Biochemist: The target is a DUF2442 domain-containing protein from Hyphomicrobiales.

Target sequence: MGSMLNKVVQIAAVGHYCIAVRFQDGASGLHDCSSLLREEGPMAIPFRDPEFFAKVRLENGAPTWPNGYDMCPDWLRMEMEAVGELSGPLAAE

Starting minibinder: SRSEREELARRARWLKDRMSPEQRAEMLRRIEEAVAEYPADSAEFVSVLVDELGPGDPELERARAIVEASPRDPAAFRRAFAIIREYLARHPR

The two are predicted to dock like this:
Amino acid sequence: MGSMLNKVVQIAAVGHYCIAVRFQDGASGLHDCSSLLREEGPMAIPFRDPEFFAKVRLENGAPTWPNGYDMCPDWLRMEMEAVGELSGPLAAE
Amino acid sequence: SRSEREELARRARWLKDRMSPEQRAEMLRRIEEAVAEYPADSAEFVSVLVDELGPGDPELERARAIVEASPRDPAAFRRAFAIIREYLARHPR
Repeated sequence: MGSMLNKVVQIAAVGHYCIAVRFQDGASGLHDCSSLLREEGPMAIPFRDPEFFAKVRLENGAPTWPNGYDMCPDWLRMEMEAVGELSGPLAAE
Repeated sequence: SRSEREELARRARWLKDRMSPEQRAEMLRRIEEAVAEYPADSAEFVSVLVDELGPGDPELERARAIVEASPRDPAAFRRAFAIIREYLARHPR
């Protein structure tokens, strides 16, 4: 039923630097990733190309881009909860 | 299981390598809140954290030993997570 670990089970890049995600427990939403455009460093610079951003895929429940940049799904869940980006069974508290 | 342990190890590596001190503290707080619901997963995560953060470190090995001795005792987990939090606060990167 539940798990201590959050995992993303569906992902798609949408619109202007957002990802649509669904977590294993059914919660889903749209996360604004525009902060990646302001992140410094060689791993973040490719995000300035929207075609690169659009190549996001899942690797074992984590959003991952072709250069190996990834997001912790537990951190992603916490962030989306904090800004109100989730809906579904757990977001309805 | 071996697959579940690898997922925990990936989380431990994110916590070690990719998170700011503020992100680490928040993630650990959420995990501590989940202990009562997932005691077996939590015990395994303590073991994985020790292995990923500093195997052989006397303080981290004590955290592992505390939980292994009392794997269903909430007080044991509180003591172990307190040790891990202190370790991470002294090792910001």

Structural biologist: All structures and binding effects here are computed rather than measured, and may be mistaken.

Biochemist: What does S42G do in the binder's third helix?

Structural biologist: It is predicted to improve binding, so it enters the template, the best design so far. Serine and glycine both merely graze target Met4, and the contacts don't explain the gain.

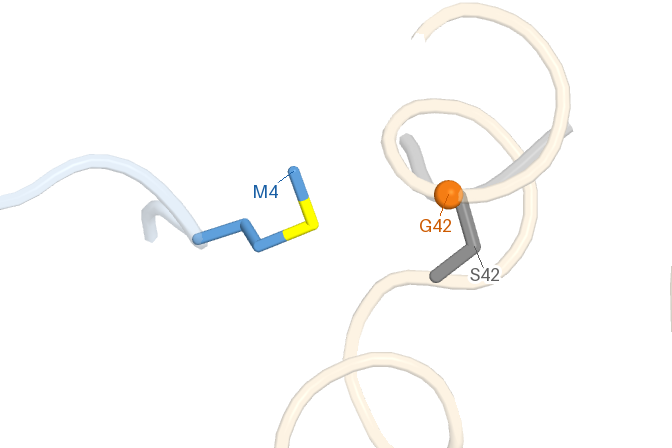
S42G beside target Met4, with the old side chain gray, the new one orange and target residues blue. Dashes in these pictures mark polar contacts in a single prediction; the text follows the consensus of the predictions, so the two can differ.

Biochemist: And Q23N, in the second helix?

Structural biologist: Predicted affinity increases, and Asn23 is kept. The shorter amide still rests against target Trp75, and binder Met19 now reaches that ring too. Trimming the side chain may let its neighbor settle closer.

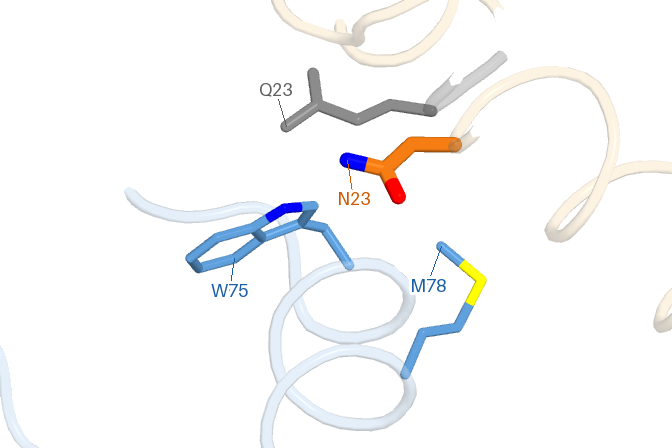
Q23N with target Trp75 and Met78.

Biochemist: What about R30F, further along that helix?

Structural biologist: It is computed to be unfavorable, so Arg30 stays. Arginine lies against target Met78 and forms a salt bridge with target Glu81. Phenylalanine touches both, plus target Arg77, but cannot pair with a charge. Binder Glu26 also ends up near the like-charged target Glu79, so poorer electrostatics may outweigh the added packing.

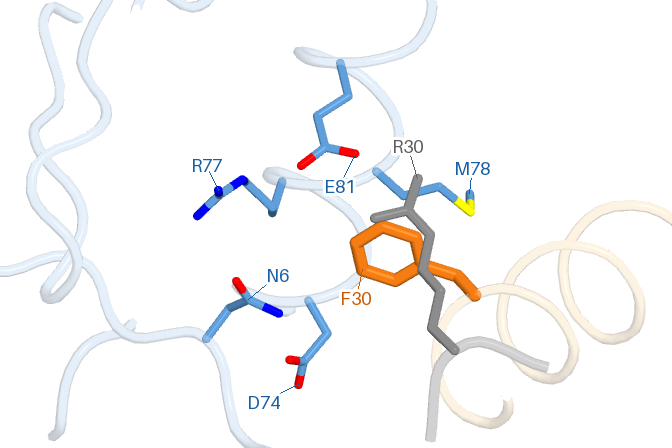
R30F with target Arg77, Met78 and Glu81.

Biochemist: How does Y38V fare, in the loop after that helix?

Structural biologist: Predicted affinity decreases sharply. Tyrosine covers target Gly2, Ser3 and Met4 and hydrogen-bonds to the Ser3 backbone. The valine variant cannot be placed reliably, plausibly because it lacks the ring's reach and the hydroxyl.

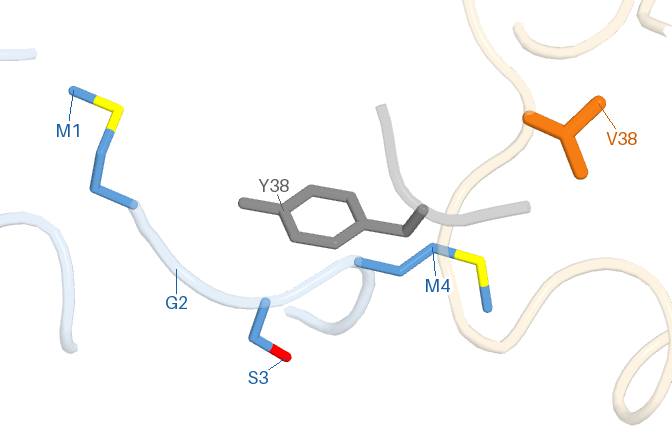
Y38V, overlaid on the template's pose, near target Gly2, Ser3 and Met4.

Biochemist: What happens with R11H in the first helix?

Structural biologist: It is predicted to be very harmful. Arginine contacts target Leu5 and Pro73, hydrogen-bonds to the target's Asn6 backbone and pairs with its Asp74. Histidine, shorter and mostly neutral, probably cannot do all that, though the variant yields no dependable binding geometry to inspect.

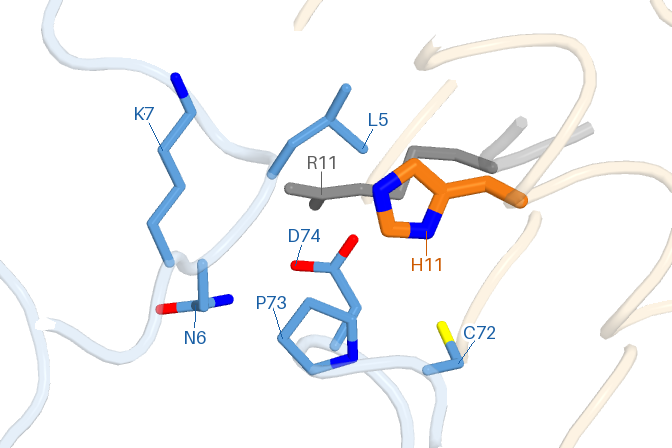
R11H among target Leu5, Asn6, Pro73 and Asp74.

Biochemist: And D41W, in the third helix?

Structural biologist: That is predicted to impair binding severely. Tryptophan touches target Met4 as aspartate does, but binder Met19, Ile31 and Tyr38 lose contact with target Trp75, Met4 and Ser3, respectively. The bulky ring may push the partners out of alignment.

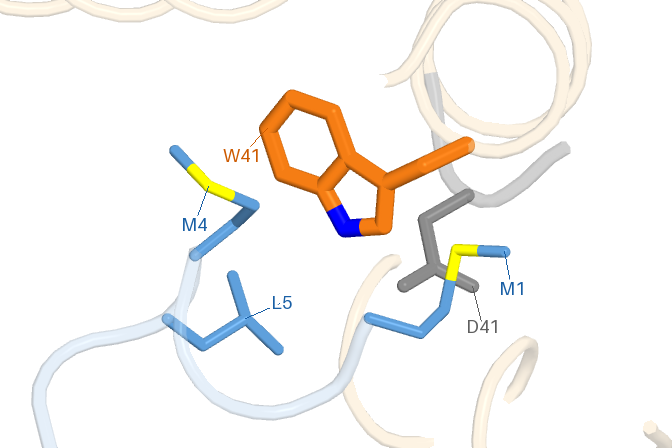
D41W near target Met1, Met4 and Leu5.

Biochemist: What does I31L do in the second helix?

Structural biologist: It is computed to be strongly unfavorable. Isoleucine sits against target Met4, whereas leucine only brushes target Leu5, although binder Ala34 picks up a contact with that methionine. The side chains are isomers, which suggests that shape matters here.

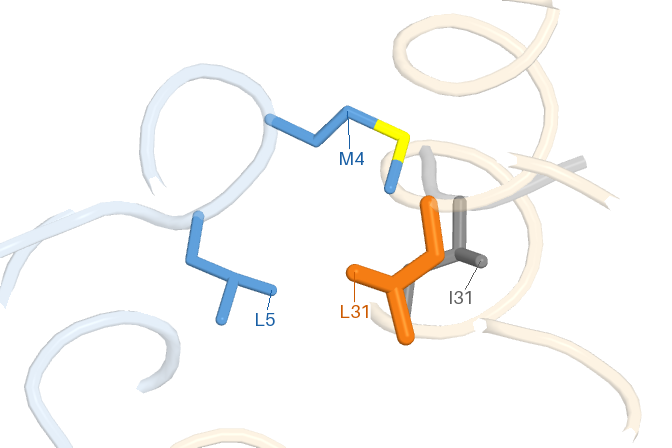
I31L with target Met4 and Leu5.

Biochemist: How about F45Y in the third helix?

Structural biologist: Predicted affinity decreases greatly. Phenylalanine presses against target Met4, while the tyrosine variant has no trustworthy docked arrangement. The added hydroxyl may be hard to accommodate in a snug, nonpolar spot.

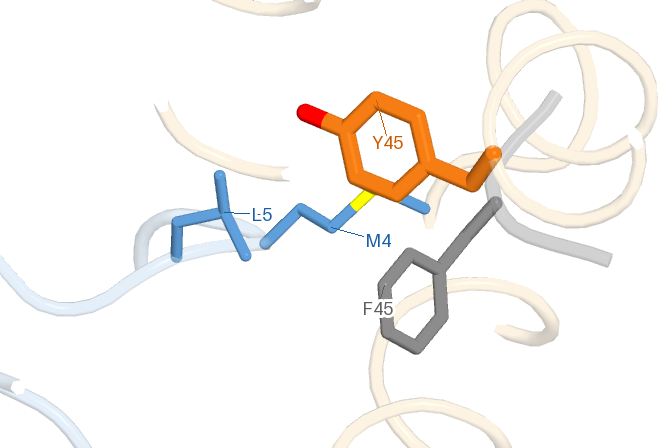
F45Y beside target Met4 and Leu5.

Biochemist: And V35G, back in the second helix?

Structural biologist: It is predicted to be very harmful. Either residue only skims target Met4, but that methionine loses binder Ile31 and meets binder Ala34 instead. Glycine removes bulk and makes helices more flexible, so I suspect a loss of structural support.

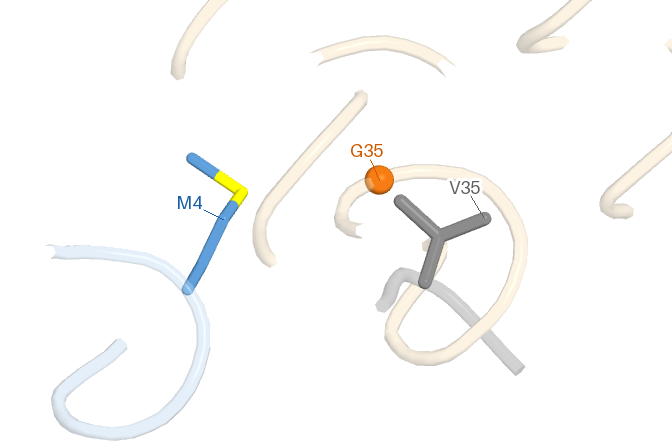
V35G near target Met4.

Biochemist: What about V35L at the same position?

Structural biologist: That is predicted to be harmless but no real help, so the template keeps valine. Leucine reaches target Leu5 as binder Leu8 loses it. Elsewhere, new contacts with target Asn60 and Met1 may offset losses at target Pro73 and Ala62. Either aliphatic side chain seems adequate.

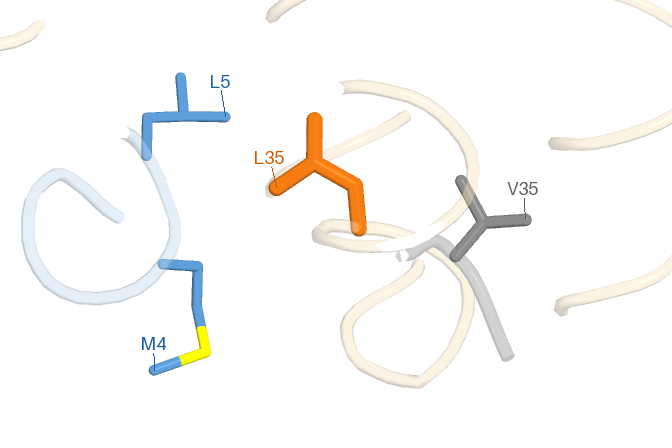
V35L with target Met4 and Leu5.

Biochemist: What does D41E do in the third helix?

Structural biologist: It is computed to be favorable, and Glu41 joins Gly42 and Asn23 in the template. Aspartate simply leans on target Met4. Glutamate contacts both Ser3 and Met4 of the target, hydrogen-bonding to the serine and to the methionine's backbone. Its extra methylene apparently brings the same charged group within reach of those partners. Binder Asn23 also gains target Met78.

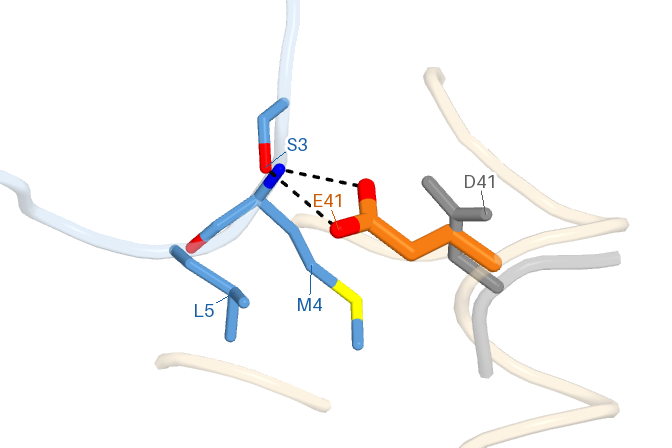
D41E with target Ser3, Met4 and Leu5.

Biochemist: How does I31N fare on this template?

Structural biologist: Predicted affinity decreases steeply. Asparagine still touches target Met4, so the contacts alone say little. A small polar amide is probably a poor substitute for isoleucine's hydrocarbon surface against methionine.

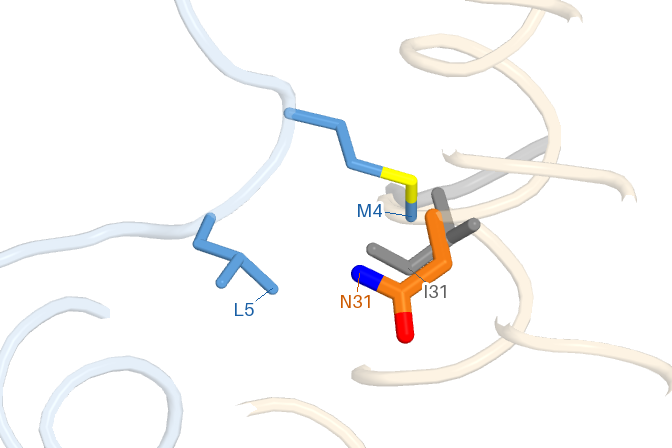
I31N beside target Met4 and Leu5.

Biochemist: And E41G?

Structural biologist: It is predicted to impair binding drastically. Glycine has no side chain to make glutamate's hydrogen bonds and packing with target Ser3 and Met4, and no reliable complex emerges. Placing it beside binder Gly42 may also loosen the third helix.

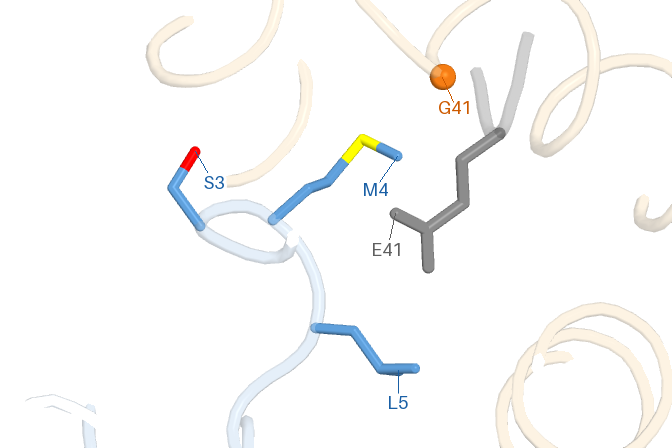
E41G near target Ser3, Met4 and Leu5.

Biochemist: What comes of R10K in the first helix?

Structural biologist: Predicted affinity is essentially unchanged, and Arg10 stays. Arginine forms salt bridges with target Glu59 and Asp70 and hydrogen-bonds to the Glu59 backbone. Lysine retains only the Asp70 bridge, suggesting that a positive charge near that aspartate is enough.

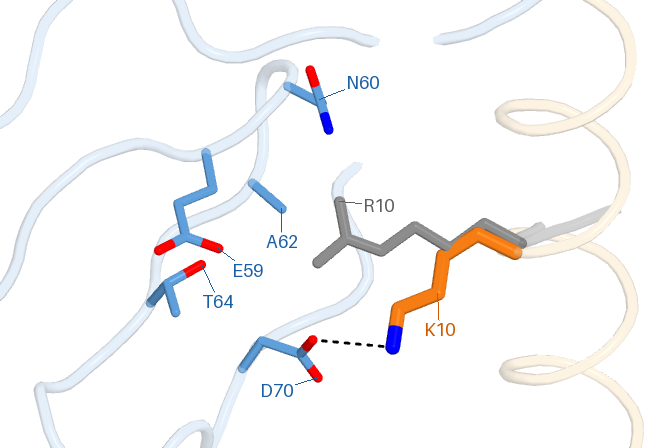
R10K with target Glu59 and Asp70.

Biochemist: And next door, R11F?

Structural biologist: That replacement is computed to be highly unfavorable. Phenylalanine lies against target Leu5, Cys72 and Asp74, but arginine's salt bridge to Asp74 and its hydrogen bond to the target's Asn6 backbone are gone. Binder Glu41 also loses its bond to target Ser3. Together with histidine, this suggests that a ring cannot stand in for a long, charged hydrogen-bond donor.

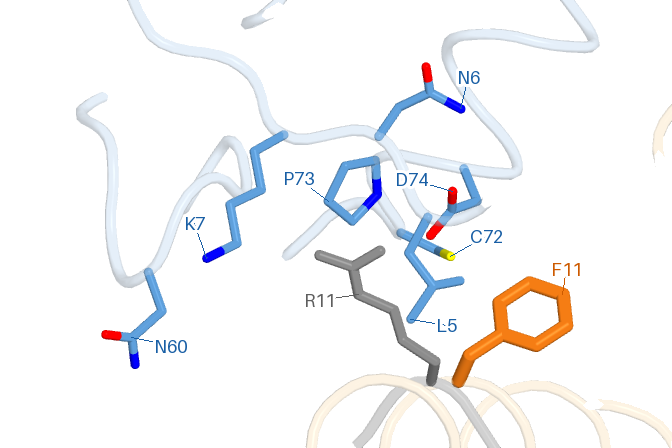
R11F among target Leu5, Asn6, Cys72 and Asp74.

Biochemist: What does I31L do now that the template carries Glu41?

Structural biologist: It is predicted to be harmful, by a smaller margin than on the earlier template. This time leucine keeps the contact with target Met4, leaving no obvious cause. Isoleucine's branching may simply fit better.

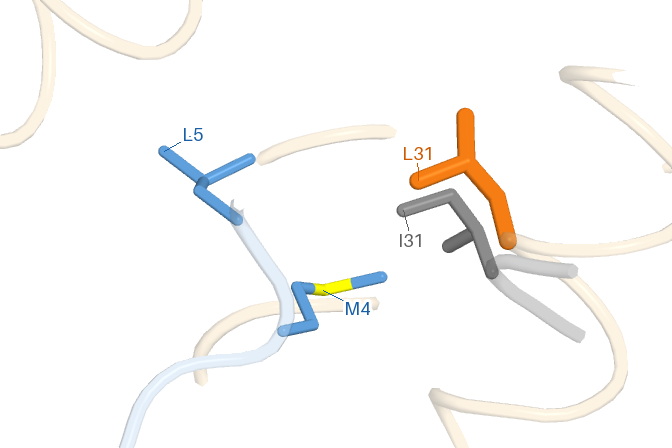
I31L in the Glu41 template, with target Met4 and Leu5.

Biochemist: How about E26L in the second helix?

Structural biologist: Predicted affinity decreases. Both side chains rest on target Met78, so the more hydrophobic one adds no partner, and binder Glu7 loses touch with target Leu5. The local contacts don't account for the decline.

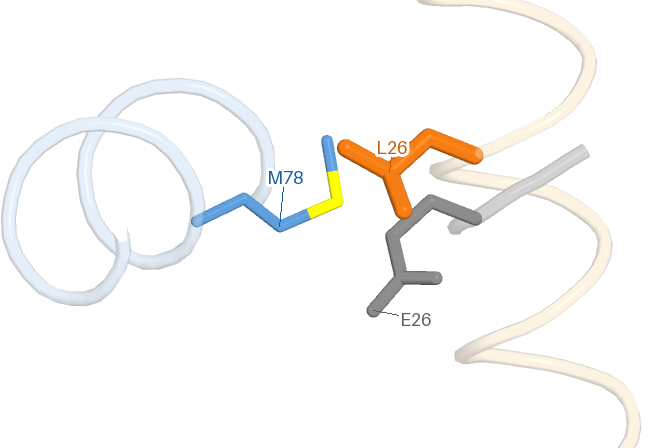
E26L beside target Met78.

Biochemist: And I31Q?

Structural biologist: It is computed to be unfavorable, so Ile31 stays. Glutamine maintains contact with target Met4, while binder Asn23 loses target Met78. With leucine and both amides falling short, the position appears to need isoleucine's shape as well as its nonpolar character.

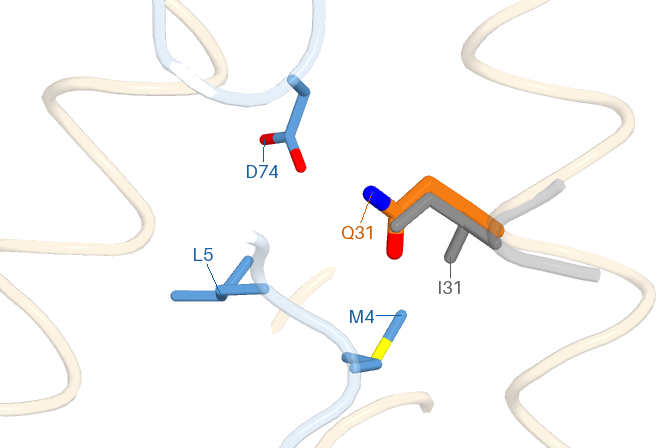
I31Q with target Met4, Leu5 and Asp74.

Biochemist: Which design comes out best overall?

Structural biologist: The one carrying Q23N/D41E/S42G. It is predicted to bind far better than the start, with a confidently modelled interface.

Its sequence: SRSEREELARRARWLKDRMSPENRAEMLRRIEEAVAEYPAEGAEFVSVLVDELGPGDPELERARAIVEASPRDPAAFRRAFAIIREYLARHPR

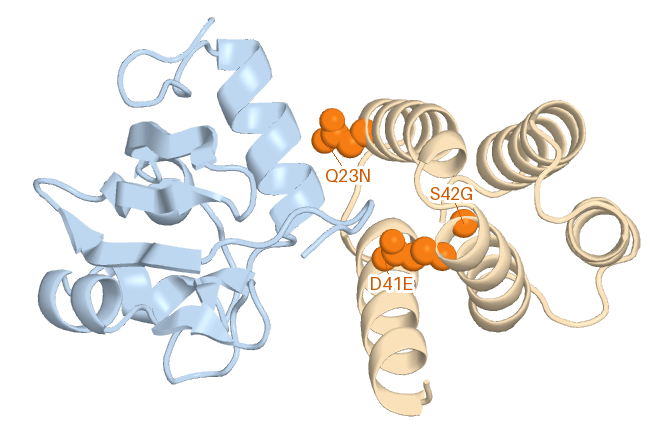
The whole final complex, with the target pale blue, the binder pale orange and Q23N/D41E/S42G as orange spheres.

Biochemist: So what does this target want from a binder?

Structural biologist: The predictions favor a closely fitted, largely nonpolar cradle for target Met4, built from binder Ile31, Ala34, Tyr38 and Phe45. Beside it, they prefer glutamate at binder position 41, long enough to hydrogen-bond to target Ser3 and the Met4 backbone, with glycine at 42 and valine or leucine at 35.

They also favor positive charges facing the target's acids: binder Arg11 at Asp74, binder Arg30 at Glu81, and arginine or lysine at binder position 10 at Asp70. Binder Trp14 and Arg18 engage target Asp70 too, although no variant tests them. Against target Trp75 and Met78, the preferred binder residues are the compact Asn23 and Glu26, alongside Met19 and Met27.

The predictions argue against rings in place of binder Arg11 or Arg30, glycine at 35 or 41, tryptophan at 41 and leucine at 26. Around target Met4, they disfavor shrinking binder Tyr38 to valine or making position 31 polar, and even replacements as conservative as I31L and F45Y are expected to weaken binding.